# A minibinder on the basic face of ribosomal protein eL38

The starting design was a helical minibinder of 81 residues that lay across the strands of its target, large ribosomal subunit protein eL38 from Saccharomycetales.

Target sequence: MAREITDIKQFVELARRSDVKTATIKTHTISKSNGKKVNQTKFKVRGTKYLYTLIVNDEGKAKKLVQALPPTLKVTQV

Starting binder: PSEGELMEAYLIRFLRKHSPNSNRVVRKLRRVARLFPSDMARQDFVDAVQDTFEENFEQPEAVLLAALDRKIAELEAANNQ

Modelled complex:
């Protein structure tokens, strides 16, 4: 499991580090244990040693976070 | 152990907890882990396998085996160049 960050503000600060150059945004559908399906957006930033992940279930918050990422990052959406 | 090795160990525990018939997947995961050219590449692949498992939670085995077989073939081909 990648290193999970749970606080959006902390994630943005992490993404601004000089050793963080790339990010991946992945939206996928997962099955909960009760059989319900939910959409989930994962934001992944690659540091020199670790891959960091923030999980966002709210589509509006995910859209705002995309806009808050540093413009210098190479962002791949999948 | 490296971060990629720690991520692999946690994924194996996760697989065994949520899919009791995971032995074939675990064997191939351990095999592919020995083929990566860097710990960063291993980390990225192990993370992608976890995503795939979550996306296919009810019937994960065939999808995971296919992904592992493709990666093994890719890495073995790269290592022969």
């Amino acid at each position: 499991m990648a290193r999970e960050i749970t606080d959006i503000k902390q994630f943005v600060e992490l993404a601004r580090r000089s050793d963080v150059k790339t990010a991946t945004i992945k939206t996928h559908t997962i099955s909960k244990s009760n059989g319900k399906k939910v959409n989930q957006t994962k934001f992944k930033v690659r540091g020199t040693k670790y891959l960091y992940t923030l999980i966002v279930n709210d589509e509006g918050k995910a859209k705002k976070l995309v806009q808050a990422l540093p413009p210098t990052l190479k962002v791949t959406q999948v | 152990p490296s971060e990629g090795e720690l991520m692999e160990a946690y994924l194996i525990r996760f697989l065994r907890k949520h899919s009791p018939n995971s032995n074939r997947v675990v064997r191939k995961l351990r095999r592919v882990a020995r083929l990566f050219p860097s710990d960063m590449a291993r980390q990225d692949f192990v993370d992608a396998v976890q995503d795939t498992f979550e996306e296919n939670f009810e019937q994960p085995e065939a999808v995971l085996l296919a992904a592992l077989d493709r990666k093994i073939a890719e890495l073995e081909a790269a290592n022969n160049q």

Helix 3 of the binder presented a row of carboxylates, Asp44, Asp47, Asp51, Glu54 and Glu55, to a basic patch formed by the target's Arg46, Lys44, Lys42 and Lys26. Early in that helix, Met40 and Gln43 also met target Arg46, while Glu3 and Met7 of helix 1 rested against the target's N-terminus. All structures here were computed rather than measured, so every effect on binding is a prediction drawn from models.

## Helix 1 and the acidic face of helix 3

The first step, E3D, was predicted to diminish binding sharply. Binder Glu3 had formed a salt bridge with target Arg3 and leaned on target Tyr50. Aspartate, one methylene shorter, kept only the tyrosine contact in this model. Its shorter reach may have made the pairing less secure, and new contacts from binder Glu55 and Glu58 to target Thr29, Ser31 and Lys32 did not compensate.

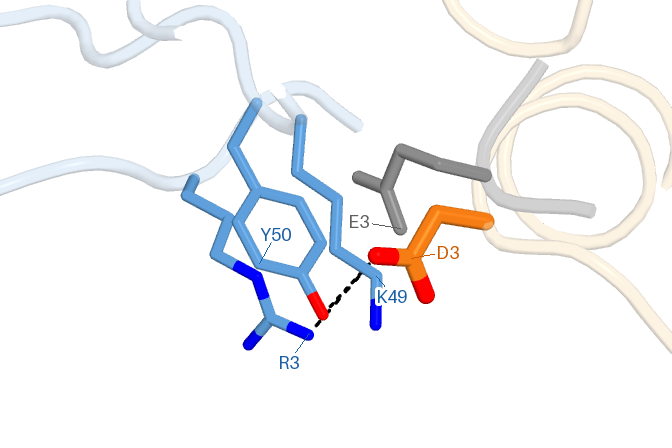
E3D, with the old side chain in gray, the new one in orange, and target Arg3, Lys49 and Tyr50 in blue. Throughout, dashed lines are the polar contacts of just the one model drawn; the description keeps to bonds found in a majority of the models.

With D47N/E54K, again made on the starting design, predicted affinity was far lower. Binder Asp47 and Glu54 had paired with target Lys44 and Lys42, respectively, and the variant could not be placed reliably. Setting a lysine opposite a lysine was a plausible cause, though its effect could not be separated from the neutralization at position 47.

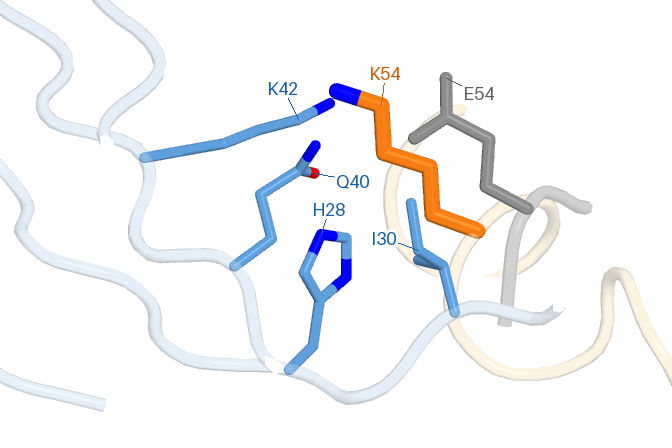
E54K laid onto the earlier pose, with target His28, Ile30, Gln40 and Lys42.

The predicted effect of Q43E/D47Y was strongly negative. Binder Gln43 had hydrogen-bonded to target Arg46 and the backbone of Lys49 and Leu51, while binder Asp47 lay against that same leucine. No dependable pose emerged. Glutamate lacks the amide's hydrogen-bond donor, and tyrosine needs much more room than aspartate, so either might have unseated the helix.

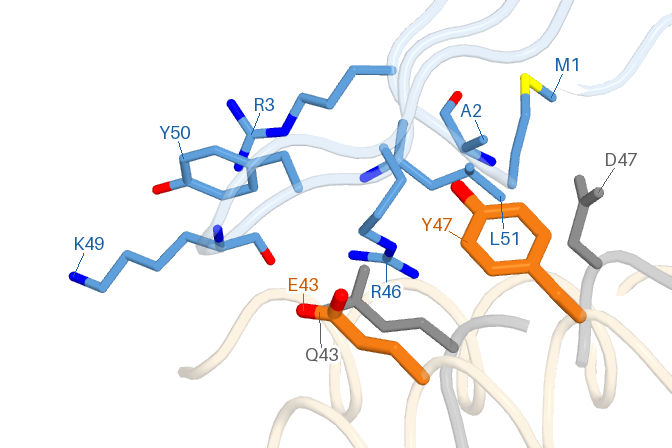
Q43E/D47Y on the earlier pose, near target Arg46, Lys49, Tyr50 and Leu51.

Next came M7F/D51Y, which greatly reduced predicted binding. Binder Met7 had nestled against target Met1 and Ala2, and binder Asp51 had sat beside target His28, bridging to Lys26, Lys42 and Lys44. The variant's position was uncertain. An aromatic ring seemed a poor match for that lysine cluster, although the stiffer phenylalanine could also have contributed.

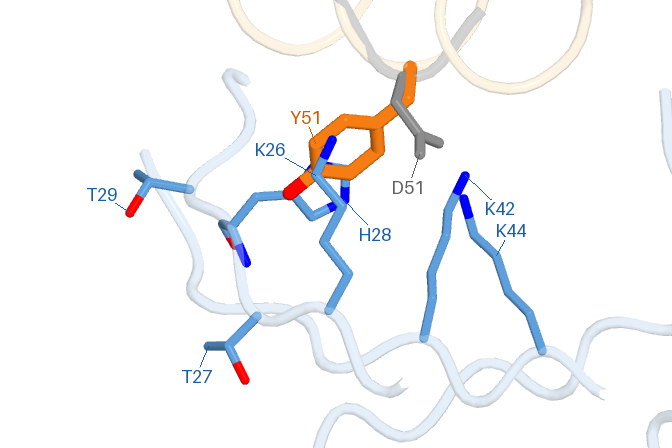
D51Y on the earlier pose, among target Lys26, His28, Lys42 and Lys44.

E54G/E55I was predicted to impair binding severely. It removed the binder carboxylates that had paired with target Lys42 and Lys26, along with a hydrogen-bond partner for target His28, and the model settled on no convincing arrangement. Lost charge complementarity was the likely reason, perhaps compounded by glycine's tendency to loosen a helix.

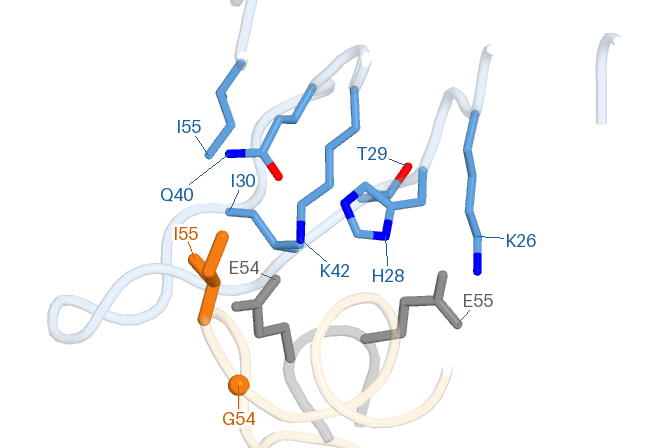
E54G/E55I on the earlier pose, facing target Lys26, His28, Thr29 and Lys42.

## The binder's loop and the helix leading into it

For E58K, predicted affinity was lower. Binder Glu58 had only grazed target Ser31, and the lysine found no lasting partner. Elsewhere, target His28 lost its packing with binder Asp51 and its hydrogen bond to binder Glu55, while binder Met40 and Asp47 gained contacts with target Arg46 and Lys44. The charge reversal may have been unfavorable near so basic a surface, even without direct contact.

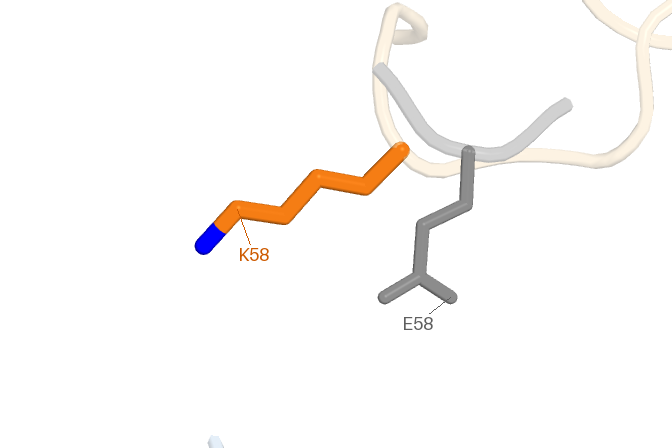
E58K with the old binder laid onto the new pose and no target residue near enough to draw.

D44E/D47I had a large negative predicted effect. The binder's aspartates had formed salt bridges with target Arg46 and Lys44, and the variant gave no trustworthy pose. Glutamate preserved the charge at position 44 but extended its reach, while isoleucine put a branched hydrocarbon at position 47. Either could have spoiled a close fit.

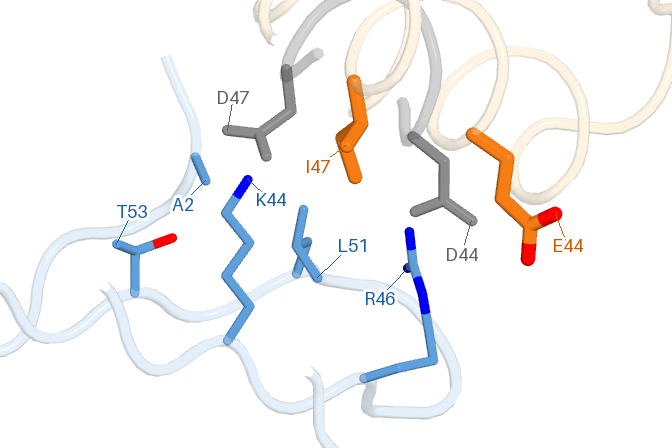
D44E/D47I on the earlier pose, beside target Lys44, Arg46, Leu51 and Thr53.

Made alone, E54G lowered predicted affinity steeply. The salt bridge to target Lys42 disappeared, and glycine offered nothing in its place. Binder Glu55 also lost its polar links to target Lys26 and His28, and binder Asp51 no longer packed against that lysine. This suggested that Glu54 helped hold its neighbors in position. The starting design remained the running best.

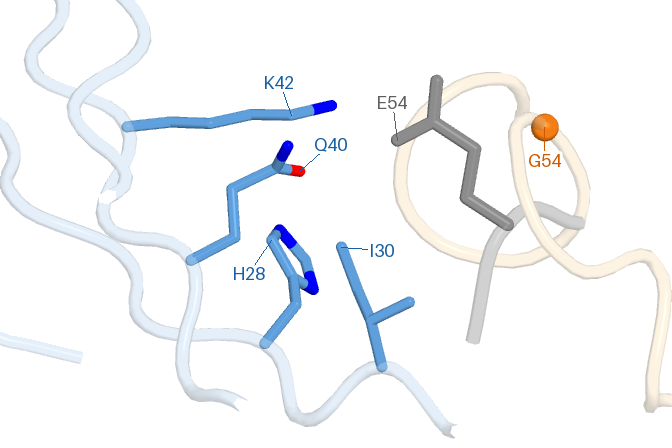
E54G opposite target His28, Ile30, Gln40 and Lys42.

## Helix 1 and the ends of helix 3

F14K was predicted to improve binding, and it became the running best. Neither phenylalanine nor lysine at this helix 1 position made a persistent contact with the target, so the contacts did not explain the gain. An effect within the binder itself was possible. The following steps all carried Lys14.

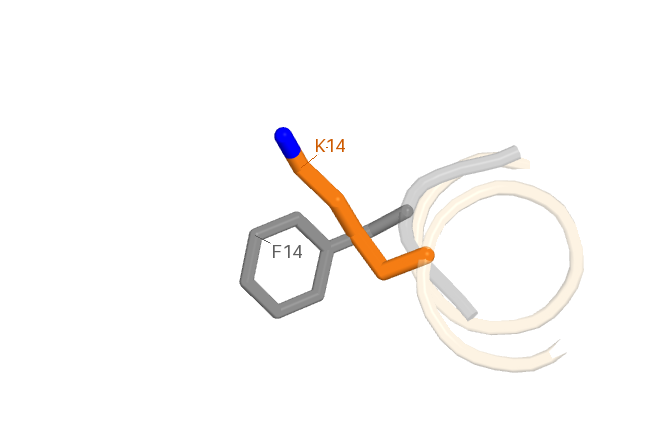
F14K in helix 1, with no target residue close enough to show.

On that background, M40Q/E55Y reduced predicted binding. Glutamine lay against target Arg46 as methionine had. Tyrosine still touched target His28, but gave up the glutamate's hydrogen bond to it and the salt bridge to target Lys26. Binder Asp51 also lost its packing against both, although binder Asp47 gained some against target Lys44. The polar losses at position 55 seemed the likelier cause, but neither substitution was tested alone.

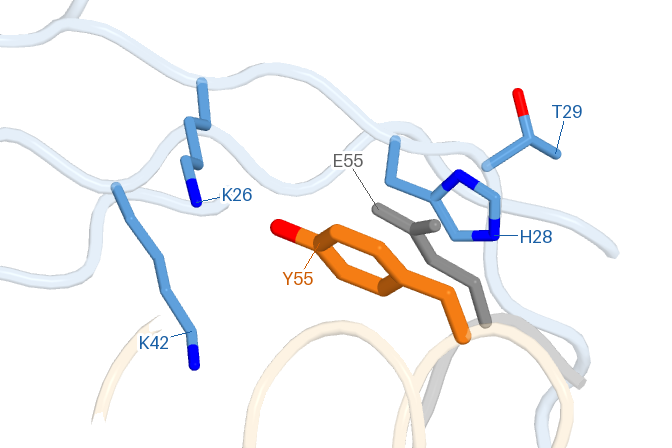
E55Y beside target Lys26, His28, Thr29 and Lys42.

Predicted affinity was much lower after E3L/Y10F. Binder Glu3 had engaged target Arg3 and Tyr50, and binder Tyr10 had rested on target Met1. The pair stripped a carboxylate and a hydroxyl from helix 1, leaving the binding mode unresolved. Leucine's inability to pair with arginine offered one explanation.

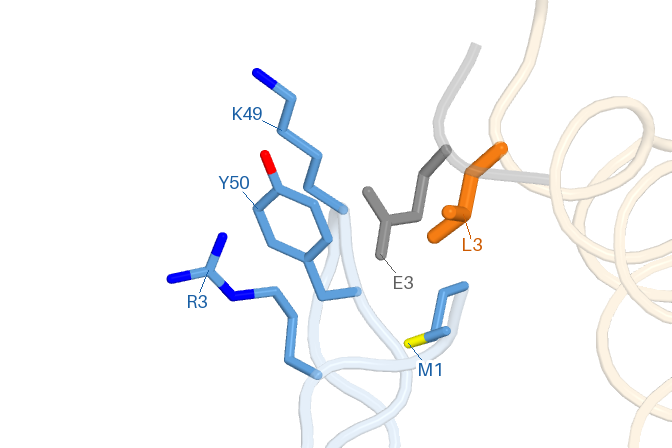
E3L near target Met1, Arg3, Lys49 and Tyr50.

M7R was predicted to diminish binding greatly. Binder Met7 had covered target Met1 and Ala2, whereas arginine lay along target Met1 and Arg3 and hydrogen-bonded to the backbone of Leu51. This brought its positive charge close to that of Arg3. Repulsion probably outweighed the new bond and the added packing by binder Met40 and Asp47; binder Asp51 also lost packing against target Lys26.

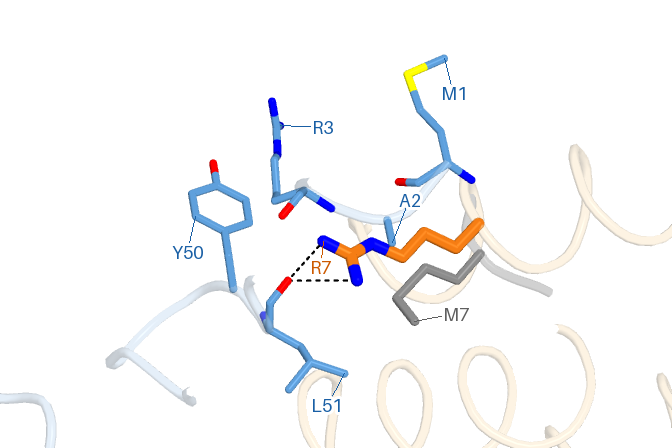
M7R among target Met1, Ala2, Arg3, Tyr50 and Leu51.

For E3D/Y10D, the predicted effect was strongly negative. This time binder Asp3 kept both the salt bridge to target Arg3 and the contact with target Tyr50, so a broken bridge could not explain every aspartate result there. Binder Asp10 traded the ring's packing against target Met1 for a hydrogen bond to its backbone. Losing that aromatic surface may have mattered, but E3D had already been costly alone.

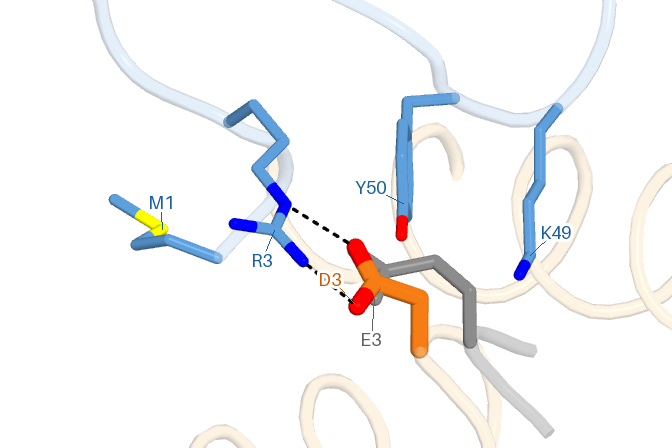
E3D with target Met1, Arg3, Lys49 and Tyr50.

## Helix 3 across the target's strands

D47T/E58D left predicted binding far below that of the running best. Binder Asp47 had engaged target Lys44 and Leu51, whereas binder Glu58 had merely brushed target Ser31. With no reliable placement for the variant, the cause stayed open, though a β-branched threonine could have sat awkwardly in the helix.

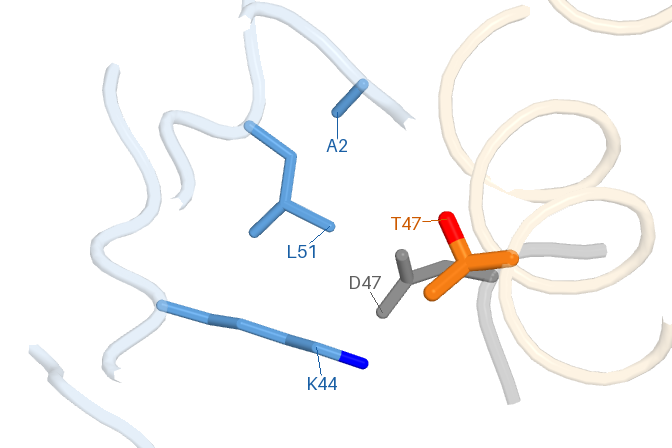
D47T next to target Ala2, Lys44 and Leu51.

The single substitution D51G was predicted to impair binding heavily. The aspartate's salt bridges to target Lys26, Lys42 and Lys44 gave way to a glancing contact with target His28, and binder Glu55 lost its own bridge to Lys26. Together with the earlier tyrosine variant, this pointed to a need for negative charge in the middle of the lysine cluster.

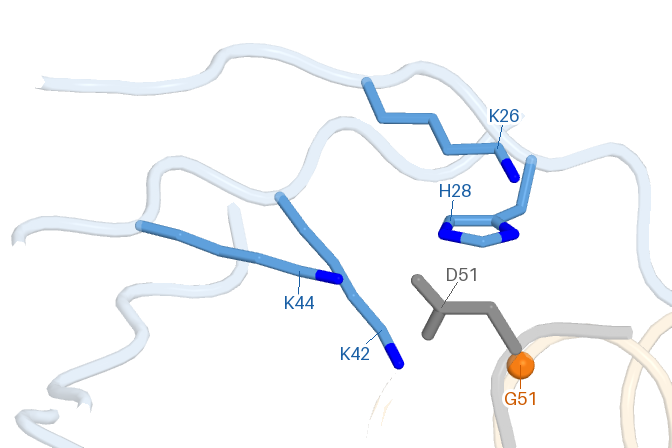
D51G facing target Lys26, His28, Lys42 and Lys44.

With Q50R, predicted affinity fell a long way. Binder Gln50 had touched target Met1, but the arginine ended up near target Lys42, positive against positive. Target Lys26 also lost its packing with binder Asp51 and its salt bridge to binder Glu55. As at position 7, repulsion between like charges was a reasonable inference.

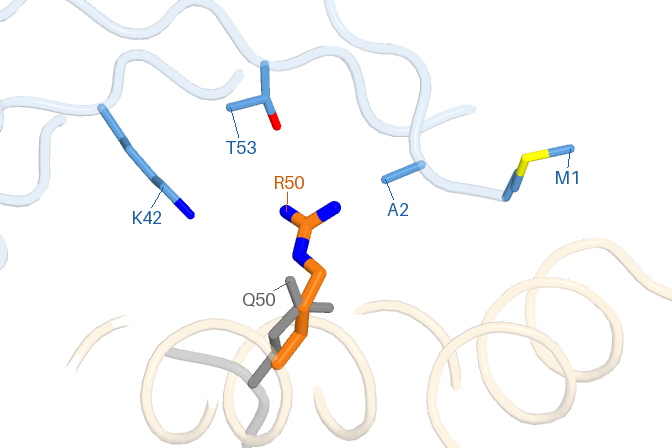
Q50R with target Met1, Ala2, Lys42 and Thr53.

E54T/E55W sharply reduced predicted binding. Threonine held no stable contact where glutamate had bridged to target Lys42. Tryptophan spread over target His28 and Gln40, but without the former polar links to His28 and Lys26. Binder Asp51 lost packing too, while binder Asp47 gained some. A broad aromatic surface apparently could not stand in for the paired charges.

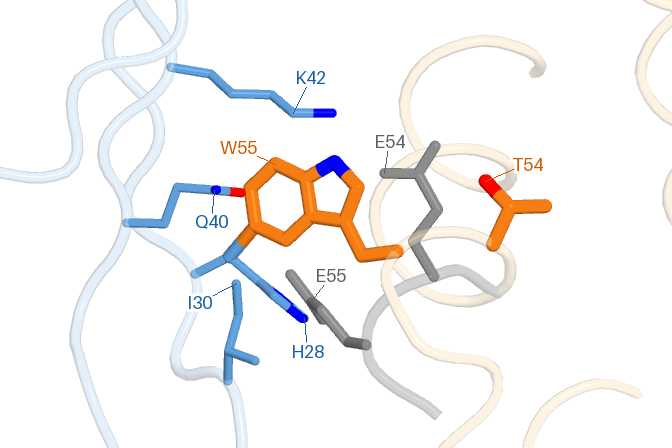
E54T/E55W with the old binder laid onto the new pose, beside target His28, Ile30, Gln40 and Lys42.

M40A/D47S was predicted to boost binding, and both substitutions were kept. Binder Ala40 still lay against target Arg46 and now hydrogen-bonded to it through its own backbone. Binder Ser47 replaced the salt bridge to target Lys44 with a hydrogen bond and no longer touched target Leu51, while binder Asp51 lost its bridge to target Lys26. Smaller side chains may have let the helix seat more comfortably, but neither substitution could be credited alone.

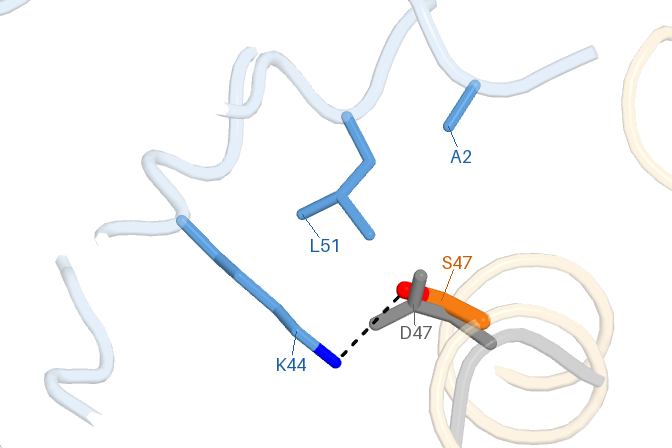
D47S beside target Ala2, Lys44 and Leu51.

## The whole interface

The best design overall carried F14K/M40A/D47S. Its predicted affinity was far higher than that of the starting design, and its interface was modeled with confidence.

Final binder: PSEGELMEAYLIRKLRKHSPNSNRVVRKLRRVARLFPSDAARQDFVSAVQDTFEENFEQPEAVLLAALDRKIAELEAANNQ

In this model the interface extended into the loop beyond helix 3. Binder Glu55 made a backbone-to-backbone hydrogen bond with target Ser31, binder Glu58 paired with target Lys32 and hydrogen-bonded to Ser33, and binder Gln59 bonded to the target backbone at Ser31 and Lys32.

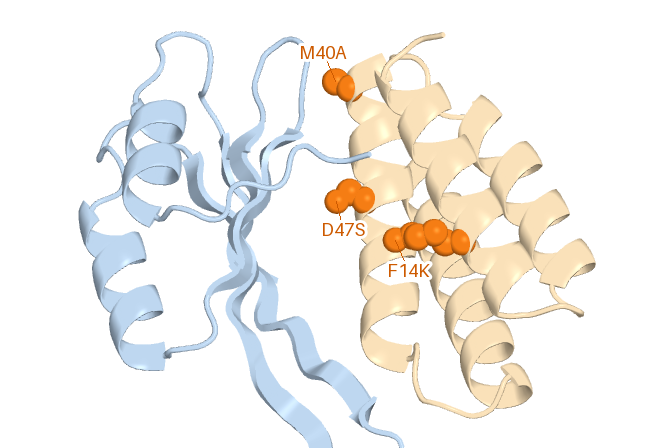
The final complex, with the target in pale blue, the binder in pale orange, and side chains that differ from the start as orange spheres.

## What this face of eL38 asked of a binder

The predictions favored an acidic helix laid across the target's basic strands. Single substitutions made the clearest case for binder Asp51, facing target Lys42 and Lys44, and binder Glu54, facing Lys42. Paired substitutions were consistent with keeping binder Glu55 for target Lys26 and His28, binder Asp44 for target Arg46, and the amide of binder Gln43 for the target backbone. Position 47 did not need a charge: a small, polar serine was favored together with alanine at 40, whereas asparagine, threonine, isoleucine and tyrosine each appeared in pairs that fared much worse.

On helix 1, the models preferred glutamate at position 3 for target Arg3, and uncharged packing against the target's N-terminus from Met7 and possibly Tyr10. They disfavored positive charge at binder positions 7, 50 and 58, and variants that put glycine or bulky hydrophobic residues in place of the carboxylates at 51, 54 and 55. Lysine was favored at position 14, where it made no steady contact, so the predictions argued against positive charge specifically on the surface that met the target.